The target is a helix-turn-helix transcriptional regulator from Shewanella. The site is a mostly helical surface with an adjoining loop, and the binder is a nanobody (VHH) of 121 residues. Every structure and binding outcome here is computed, and none has been measured.

Target sequence: MIKYNLKELIAKKSSIENRKITLDEVATAAGVNKAAISKMSSNTNYSTTTRTLDALCIYFDCRVEDIIEHVKP

Starting nanobody: QVQLQESGGGLVQAGGSLRLSCAASRSIVSDYVMNWYRQPPGMQRELVATILSEDRTYYADSVKGRFTISRDRARNTVYLQMNSLKPEDTGVYYCNALKLDDDDDEWEEYWGQGTQVTVSS

Folding the sequences together gives this model.
């Protein structure tokens, strides 16, 4: 299954920038609604697009492998 | 209720090394973003190093190549290995644990009380 490491990336960016980042900000940056980000961050087996992953890489200044992880059952 | 306790601070000469420890009272180091901050004399607290649950790390530019953050999940402990210490590394070092809760509206954050590091020239 594919896990999204969004909550950890949000917490990391919040630490670096000394502010609590909201899901609304992340959703705006990714060009999706807040519900999509919430579903990704809760690891509900939610499918996303490569366009969304690209926008998240830009926002977090990271690589795709920092966002997604294949986890063996 | 989580408690974080730092140890390993002290006085060291420039060029020396110290290893800081942050022991957690509960098994949290797997789920939380673990941070080391420092507060130099008369300055604001600043982020030094970060470790994520998959051992991915971040370092402030001022410490890259000299400091290493790590963790021991069995001991619920996070470490900061500090090498090639400089007088500007002097300050109080704080352990911090941060998590965006399963309820996305809530943050959990815990701080240690700090450990003094003094680097003499």
């Amino acid at each position: 299954m594919i896990k999204y490491n969004l909550k950890e990336l949000i917490a990391k960016k919040s630490s670096i920038e000394n502010r609590k980042i909201t899901l609304d900000e992340v959703a705006t940056a990714a060009g999706v609604n807040k519900a999509a980000i919430s579903k990704m961050s809760s690891n509900t087996n939610y499918s996303t697009t490569t366009r969304t992953l690209d926008a998240l890489c830009i926002y977090f200044d990271c690589r795709v492998e920092d966002i997604i992880e294949h986890v063996k059952p | 209720q989580v408690q974080l306790q730092e140890s390993g601070g002290g006085l060291v000469q420039a060029g020396g090394s110290l290893r800081l420890s942050c022991a957690a009272s509960r098994s949290i180091v797997s789920d939380y973003v673990m941070n080391w901050y420092r507060q130099p004399p008369g300055m604001q607290r600043e982020l030094v190093a970060t470790i994520l649950s998959e051992d991915r790390t971040y370092y402030a530019d001022s410490v890259k190549g000299r400091f290493t953050i790590s963790r021991d999940r069995a001991r619920n402990t996070v470490y900061l290995q500090m090498n090639s210490l400089k007088p500007e590394d002097t300050g109080v070092y704080y352990c911090n644990a941060l998590k965006l809760d399963d309820d996305d509206d809530e943050w959990e954050e815990y701080w240690g009380q700090g450990t003094q590091v003094t680097v003499s020239s």

Numbering runs sequentially along each chain and follows no antibody scheme. In the starting model, the nanobody lies against the target helix spanning Lys7 to Ile16, with CDR2 reaching target Asp66 and CDR3 reaching target Lys20, Leu23 and Ser38.

The predicted outcome of W107K for engagement of the target is a large loss relative to the start. Trp107 in CDR3 rests against target Ile10, Ala11, Ser14 and Lys20, while the lysine variant has no reliable placement. A thin, charged chain probably cannot replace that broad ring, especially beside another lysine.

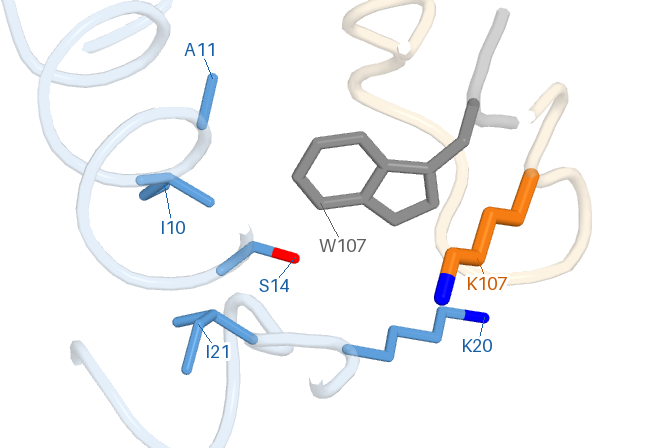
W107K by target Ile10, Ala11, Ser14 and Lys20, with the old side chain gray, the new one orange and target residues blue. Here and below, any dashes link polar atoms that lie close in one sampled model; the discussion ignores those that don't recur across predictions.

L52F likely makes the binder much looser than the running best. Leu52 in CDR2 lies against target Glu8 and Lys12, whose side chains offer nonpolar stems beneath their charged tips. With phenylalanine the docking becomes uncertain, perhaps because the rigid ring fits poorly there.

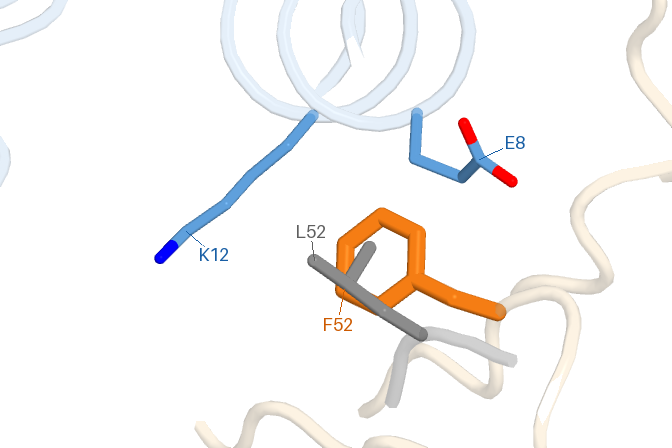
L52F beside target Glu8 and Lys12.

For this binder, V33W is predicted to hinder binding severely. Val33 in CDR1 touches target Glu8 and Ala11, and no convincing complex forms with tryptophan. Alanine lets a partner come close to the helix, so I suspect there is little room for added bulk.

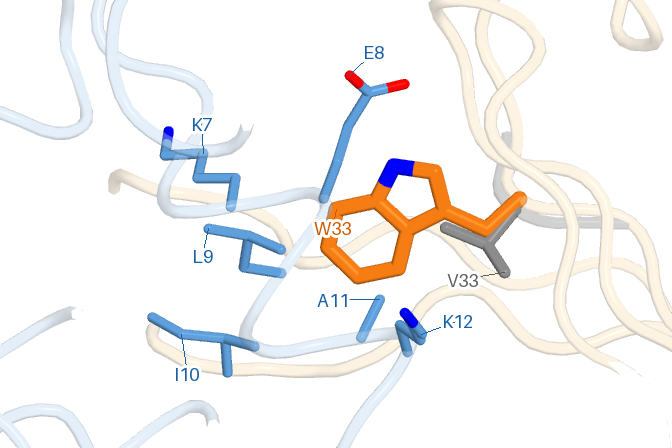
V33W laid onto the earlier design's pose, by target residues Lys7 through Lys12.

The expected consequence of R56N with L100Y is weakened binding. Binder Arg56 forms a salt bridge with target Asp66, and binder Leu100 sits against target Lys7 and Ile10. The variant cannot be placed with confidence. Losing the charge or enlarging the leucine could each be responsible.

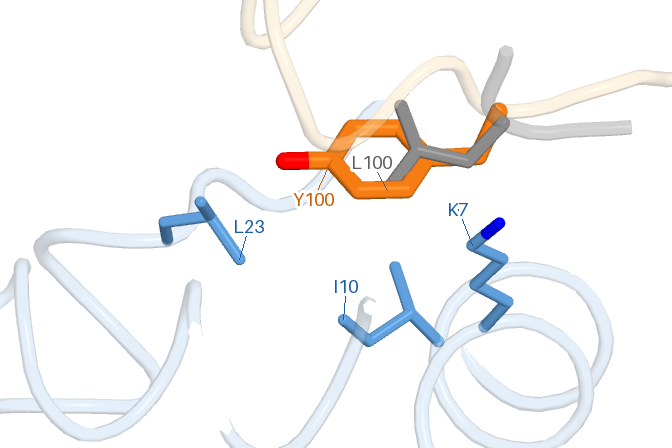
L100Y near target Lys7, Ile10 and Leu23.

The modelled outcome of V33D is a large loss. Valine's contact with target Glu8 and Ala11 gives way to an uncertain pose. Aspartate is similar in size, so the likelier problem is burying a negative charge next to the target's glutamate.

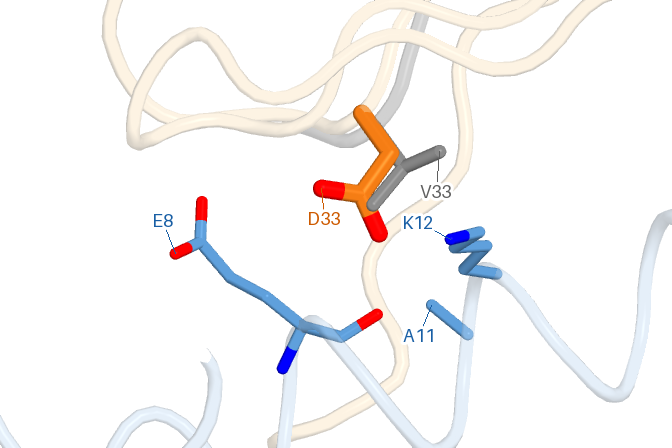
V33D laid onto the earlier design's pose, by target Glu8, Ala11 and Lys12.

With D101I and D104E together, the binder is likely tighter than the running best. Binder Asp101 makes a backbone hydrogen bond to target Lys7, which isoleucine only grazes. Binder Asp104 pairs with target Lys7, touches Leu23 and hydrogen-bonds to Ser38, whereas glutamate holds no lasting contact.

Meanwhile, binder Asp105 settles against target Thr22 and hydrogen-bonds to the backbone of Leu23. This suggests that CDR3 rearranges favorably, though neither change can be credited alone. Both carry forward.

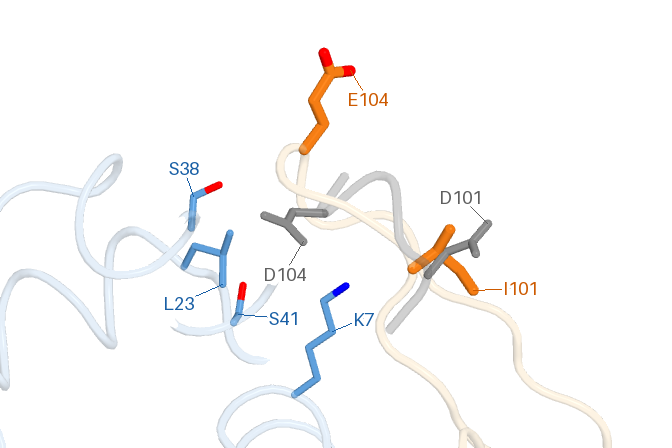
D101I and D104E with target Lys7, Leu23, Ser38 and Ser41.

On this new running best, S30E is predicted to help binding. Neither serine nor glutamate at this CDR1 position keeps contact with the target, but binder Arg56 gains a salt bridge to target Glu8. The effect may be indirect, and the contacts don't show how it arises. S30E is kept.

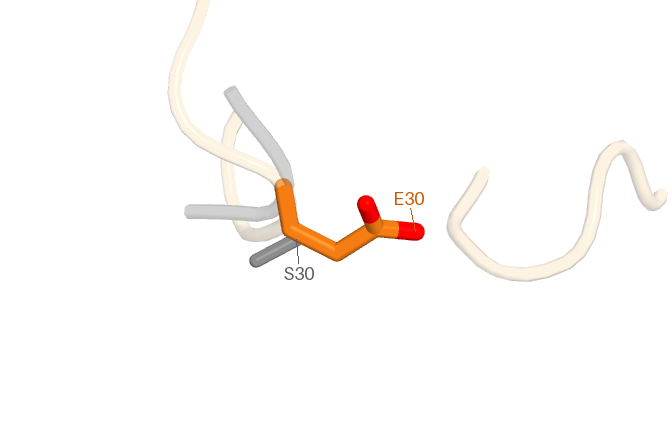
S30E, with no target residue close enough to be drawn.

The computed consequence of D102P is greatly weakened binding. Asp102 in CDR3 touches target Lys7 and forms a salt bridge with it. Proline loses the charge pair but touches target Lys7, Ser41 and Ser42 and makes a backbone hydrogen bond to Ser38, and further contacts appear elsewhere.

In CDR2, however, Leu52 leaves target Lys12, and target Glu8 loses its backbone hydrogen bond with binder Ser53 and its salt bridge with binder Arg56. Stiffening one loop may shift the whole nanobody at another loop's expense.

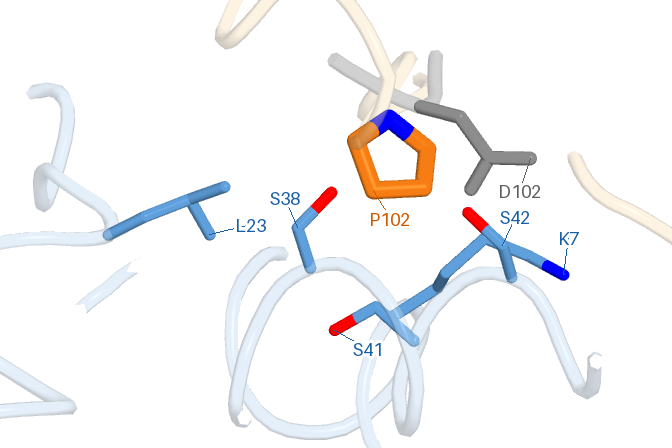
D102P among target Lys7, Ser38, Ser41 and Ser42.

For L100D, the predicted outcome is a large loss of engagement. Leu100 in CDR3 covers target Lys7 and Ile10, and the aspartate variant finds no dependable pose. An acid near lysine may look attractive, but this position seems to need nonpolar contact with the isoleucine and the lysine's stem.

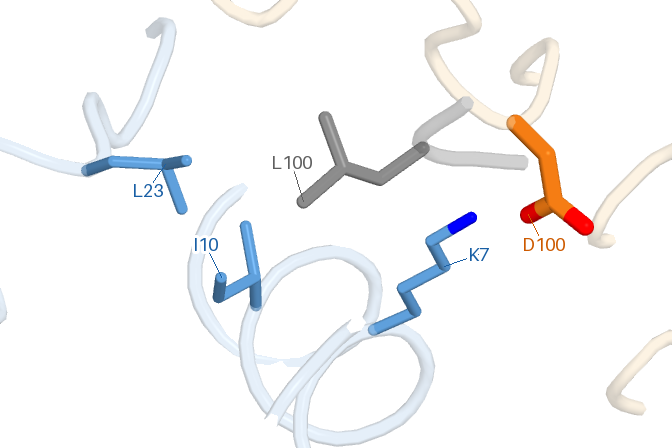
L100D near target Lys7, Ile10 and Leu23.

V33Y likely leaves the binder far looser than the running best. Tyrosine retains valine's contacts with target Glu8 and Ala11, reaches Lys7 and hydrogen-bonds to the Glu8 backbone. Yet binder Ser53 loses its backbone hydrogen bond to that glutamate. The ring may displace CDR2, which would fit the tryptophan result too.

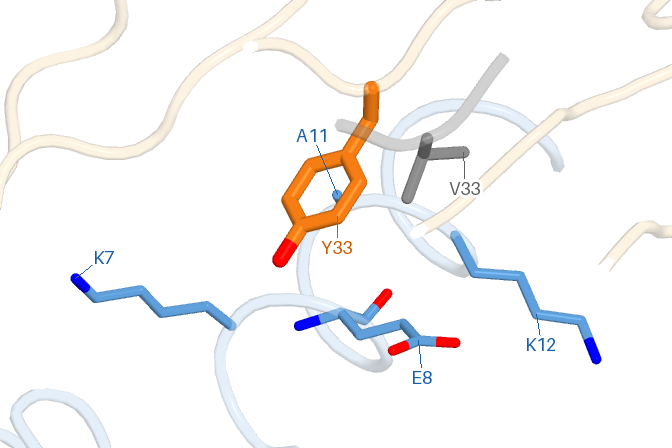
V33Y with target Lys7, Glu8, Ala11 and Lys12.

For this binder, L52K is expected to hinder binding badly. Leucine spans target Glu8 and Lys12, while lysine touches only Glu8 and forms no salt bridge. Neighboring binder Ser53 also stops hydrogen-bonding to Glu8. Repulsion from target Lys12 could be unsettling the loop, outweighing any relief as binder Glu54 moves away from target Glu69.

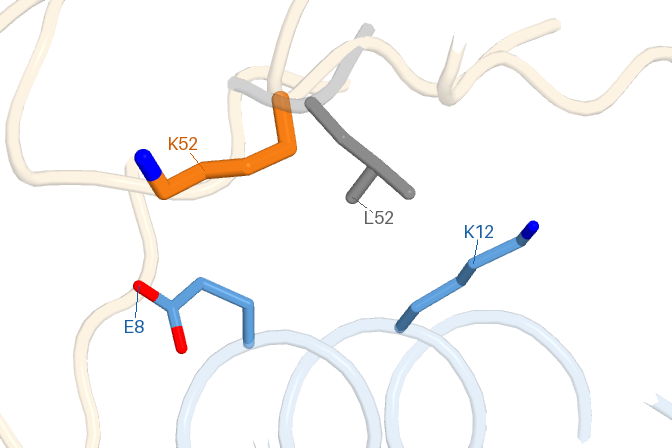
L52K beside target Glu8 and Lys12.

The predicted consequence of D103K with D105N is binding preserved at about the same level. Binder Asp103 hydrogen-bonds to target Ser38, while lysine finds no steady partner. At binder position 105, asparagine keeps the contact with target Thr22 and the bond to the Leu23 backbone, but gives up packing on Leu23 and the salt bridge to Lys34.

Binder Glu104 now pairs with that lysine, possibly compensating, although it also approaches target Asp24. Neither change is kept.

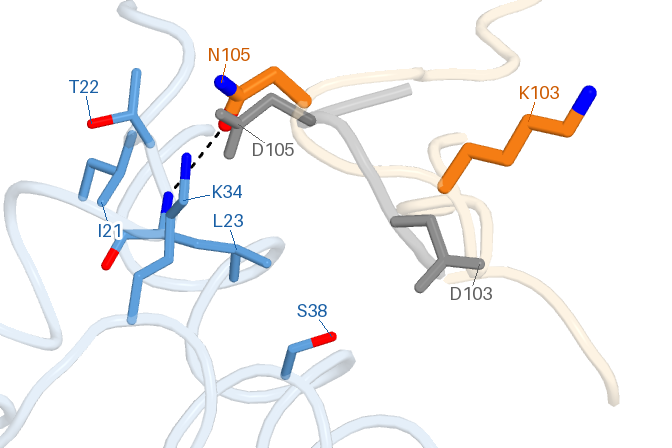
D103K and D105N with target Thr22, Leu23, Lys34 and Ser38.

The modelled outcome of L52F with S53T is a large loss. Binder Leu52 lies on target Glu8 and Lys12 while binder Ser53 hydrogen-bonds to Glu8, and the variant has no trustworthy placement. L52F already fares badly alone, so this shows only that threonine does not rescue it.

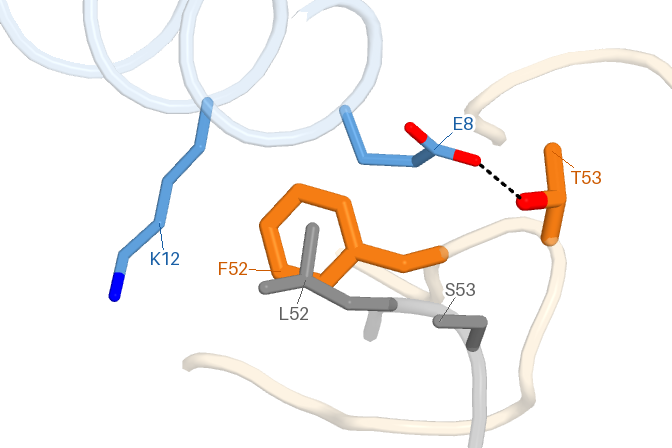
L52F and S53T beside target Glu8 and Lys12.

With R56Y and W107F, the binder is likely much looser than the running best. Binder Tyr56 touches target Asp66 but cannot replace arginine's salt bridges to Glu8 and Asp66. Binder Phe107 keeps target Ile10 and Lys20 and trades Ala11 for Ser14. Other contacts slip, including binder Ser53's backbone bond to target Glu8. Lost charge and a smaller ring are both plausible causes.

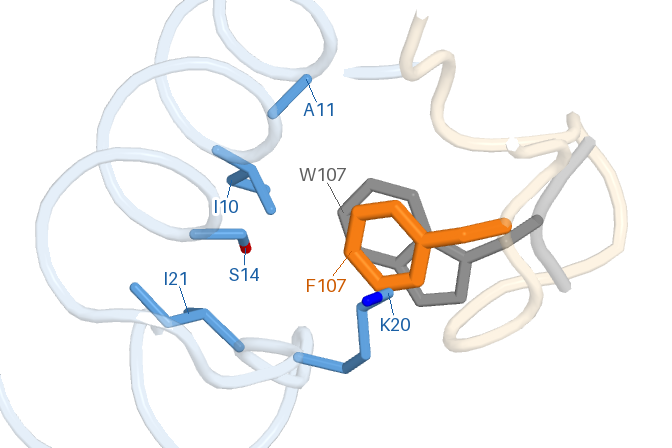
W107F by target Ile10, Ala11, Ser14 and Lys20.

For this binder, D102N is predicted to help binding. Aspartate's packing and salt bridge with target Lys7 dwindle to a glancing touch with asparagine. Binder Asp103 gains packing against target Ser38, while binder Asp105 loses it against target Leu23. A neutral residue of similar shape may let CDR3 settle without proline's constraint, but the contacts give no clear explanation. D102N carries forward.

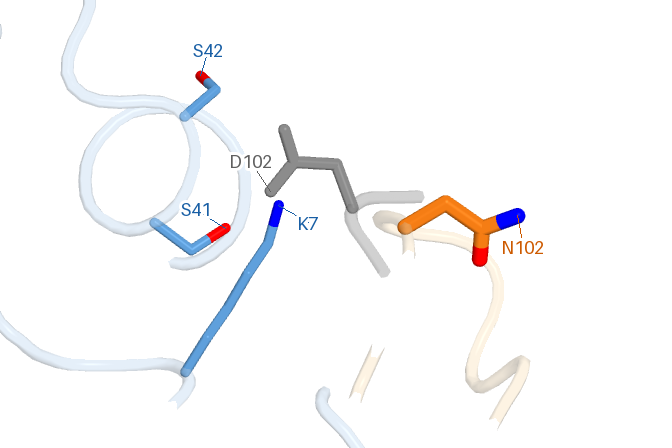
D102N near target Lys7, Ser41 and Ser42.

The expected consequence of E54Y with E109Q is greatly weakened binding. Binder Glu54 sits near the like charge of target Glu69, and tyrosine instead rests against target Lys3 and Glu69. Binder Gln109 loses glutamate's salt bridge to target Lys20, binder Leu98 leaves that lysine too, and binder Arg56 no longer pairs with target Glu8. Those losses may outweigh the relieved repulsion, though neither change is tested alone.

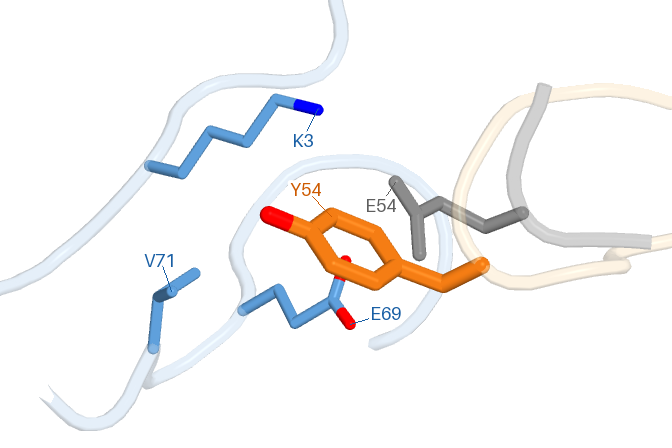
E54Y near target Lys3, Glu69 and Val71.

The best design overall carries S30E, D101I, D102N and D104E. It is predicted to bind far better than the start, with moderate confidence in the modelled interface.

Final sequence: QVQLQESGGGLVQAGGSLRLSCAASRSIVEDYVMNWYRQPPGMQRELVATILSEDRTYYADSVKGRFTISRDRARNTVYLQMNSLKPEDTGVYYCNALKLINDEDEWEEYWGQGTQVTVSS

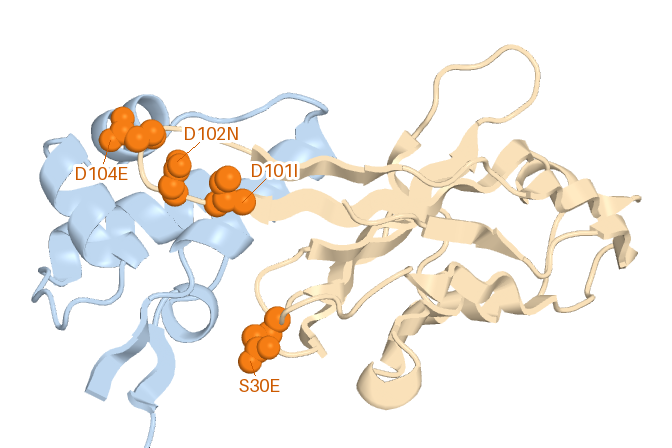
The whole final complex, with the target pale blue, the binder pale orange and side chains that differ from the start as orange spheres.

Against this target, the predictions favor closely fitted nonpolar side chains along the helix: the binder's small Val33 over target Ala11, Leu52 across target Glu8 and Lys12, Leu100 against target Lys7 and Ile10, and broad Trp107 over target Ile10, Ala11 and Lys20. Around them, they favor keeping binder Ser53 hydrogen-bonded to target Glu8, positive Arg56 paired with target Glu8 and Asp66, and negative Glu109 paired with target Lys20, though these polar positions are never changed alone.

The room for adjustment lies mainly in binder residues 101 to 105, where the predictions favor a less acidic loop that still reaches target Thr22 and the Leu23 backbone. They argue against charges at binder positions 33, 52, 100 and 107, aromatic rings at 33 or 52, and proline at 102. They also disfavor new contacts that come at the cost of CDR2's hold on target Glu8.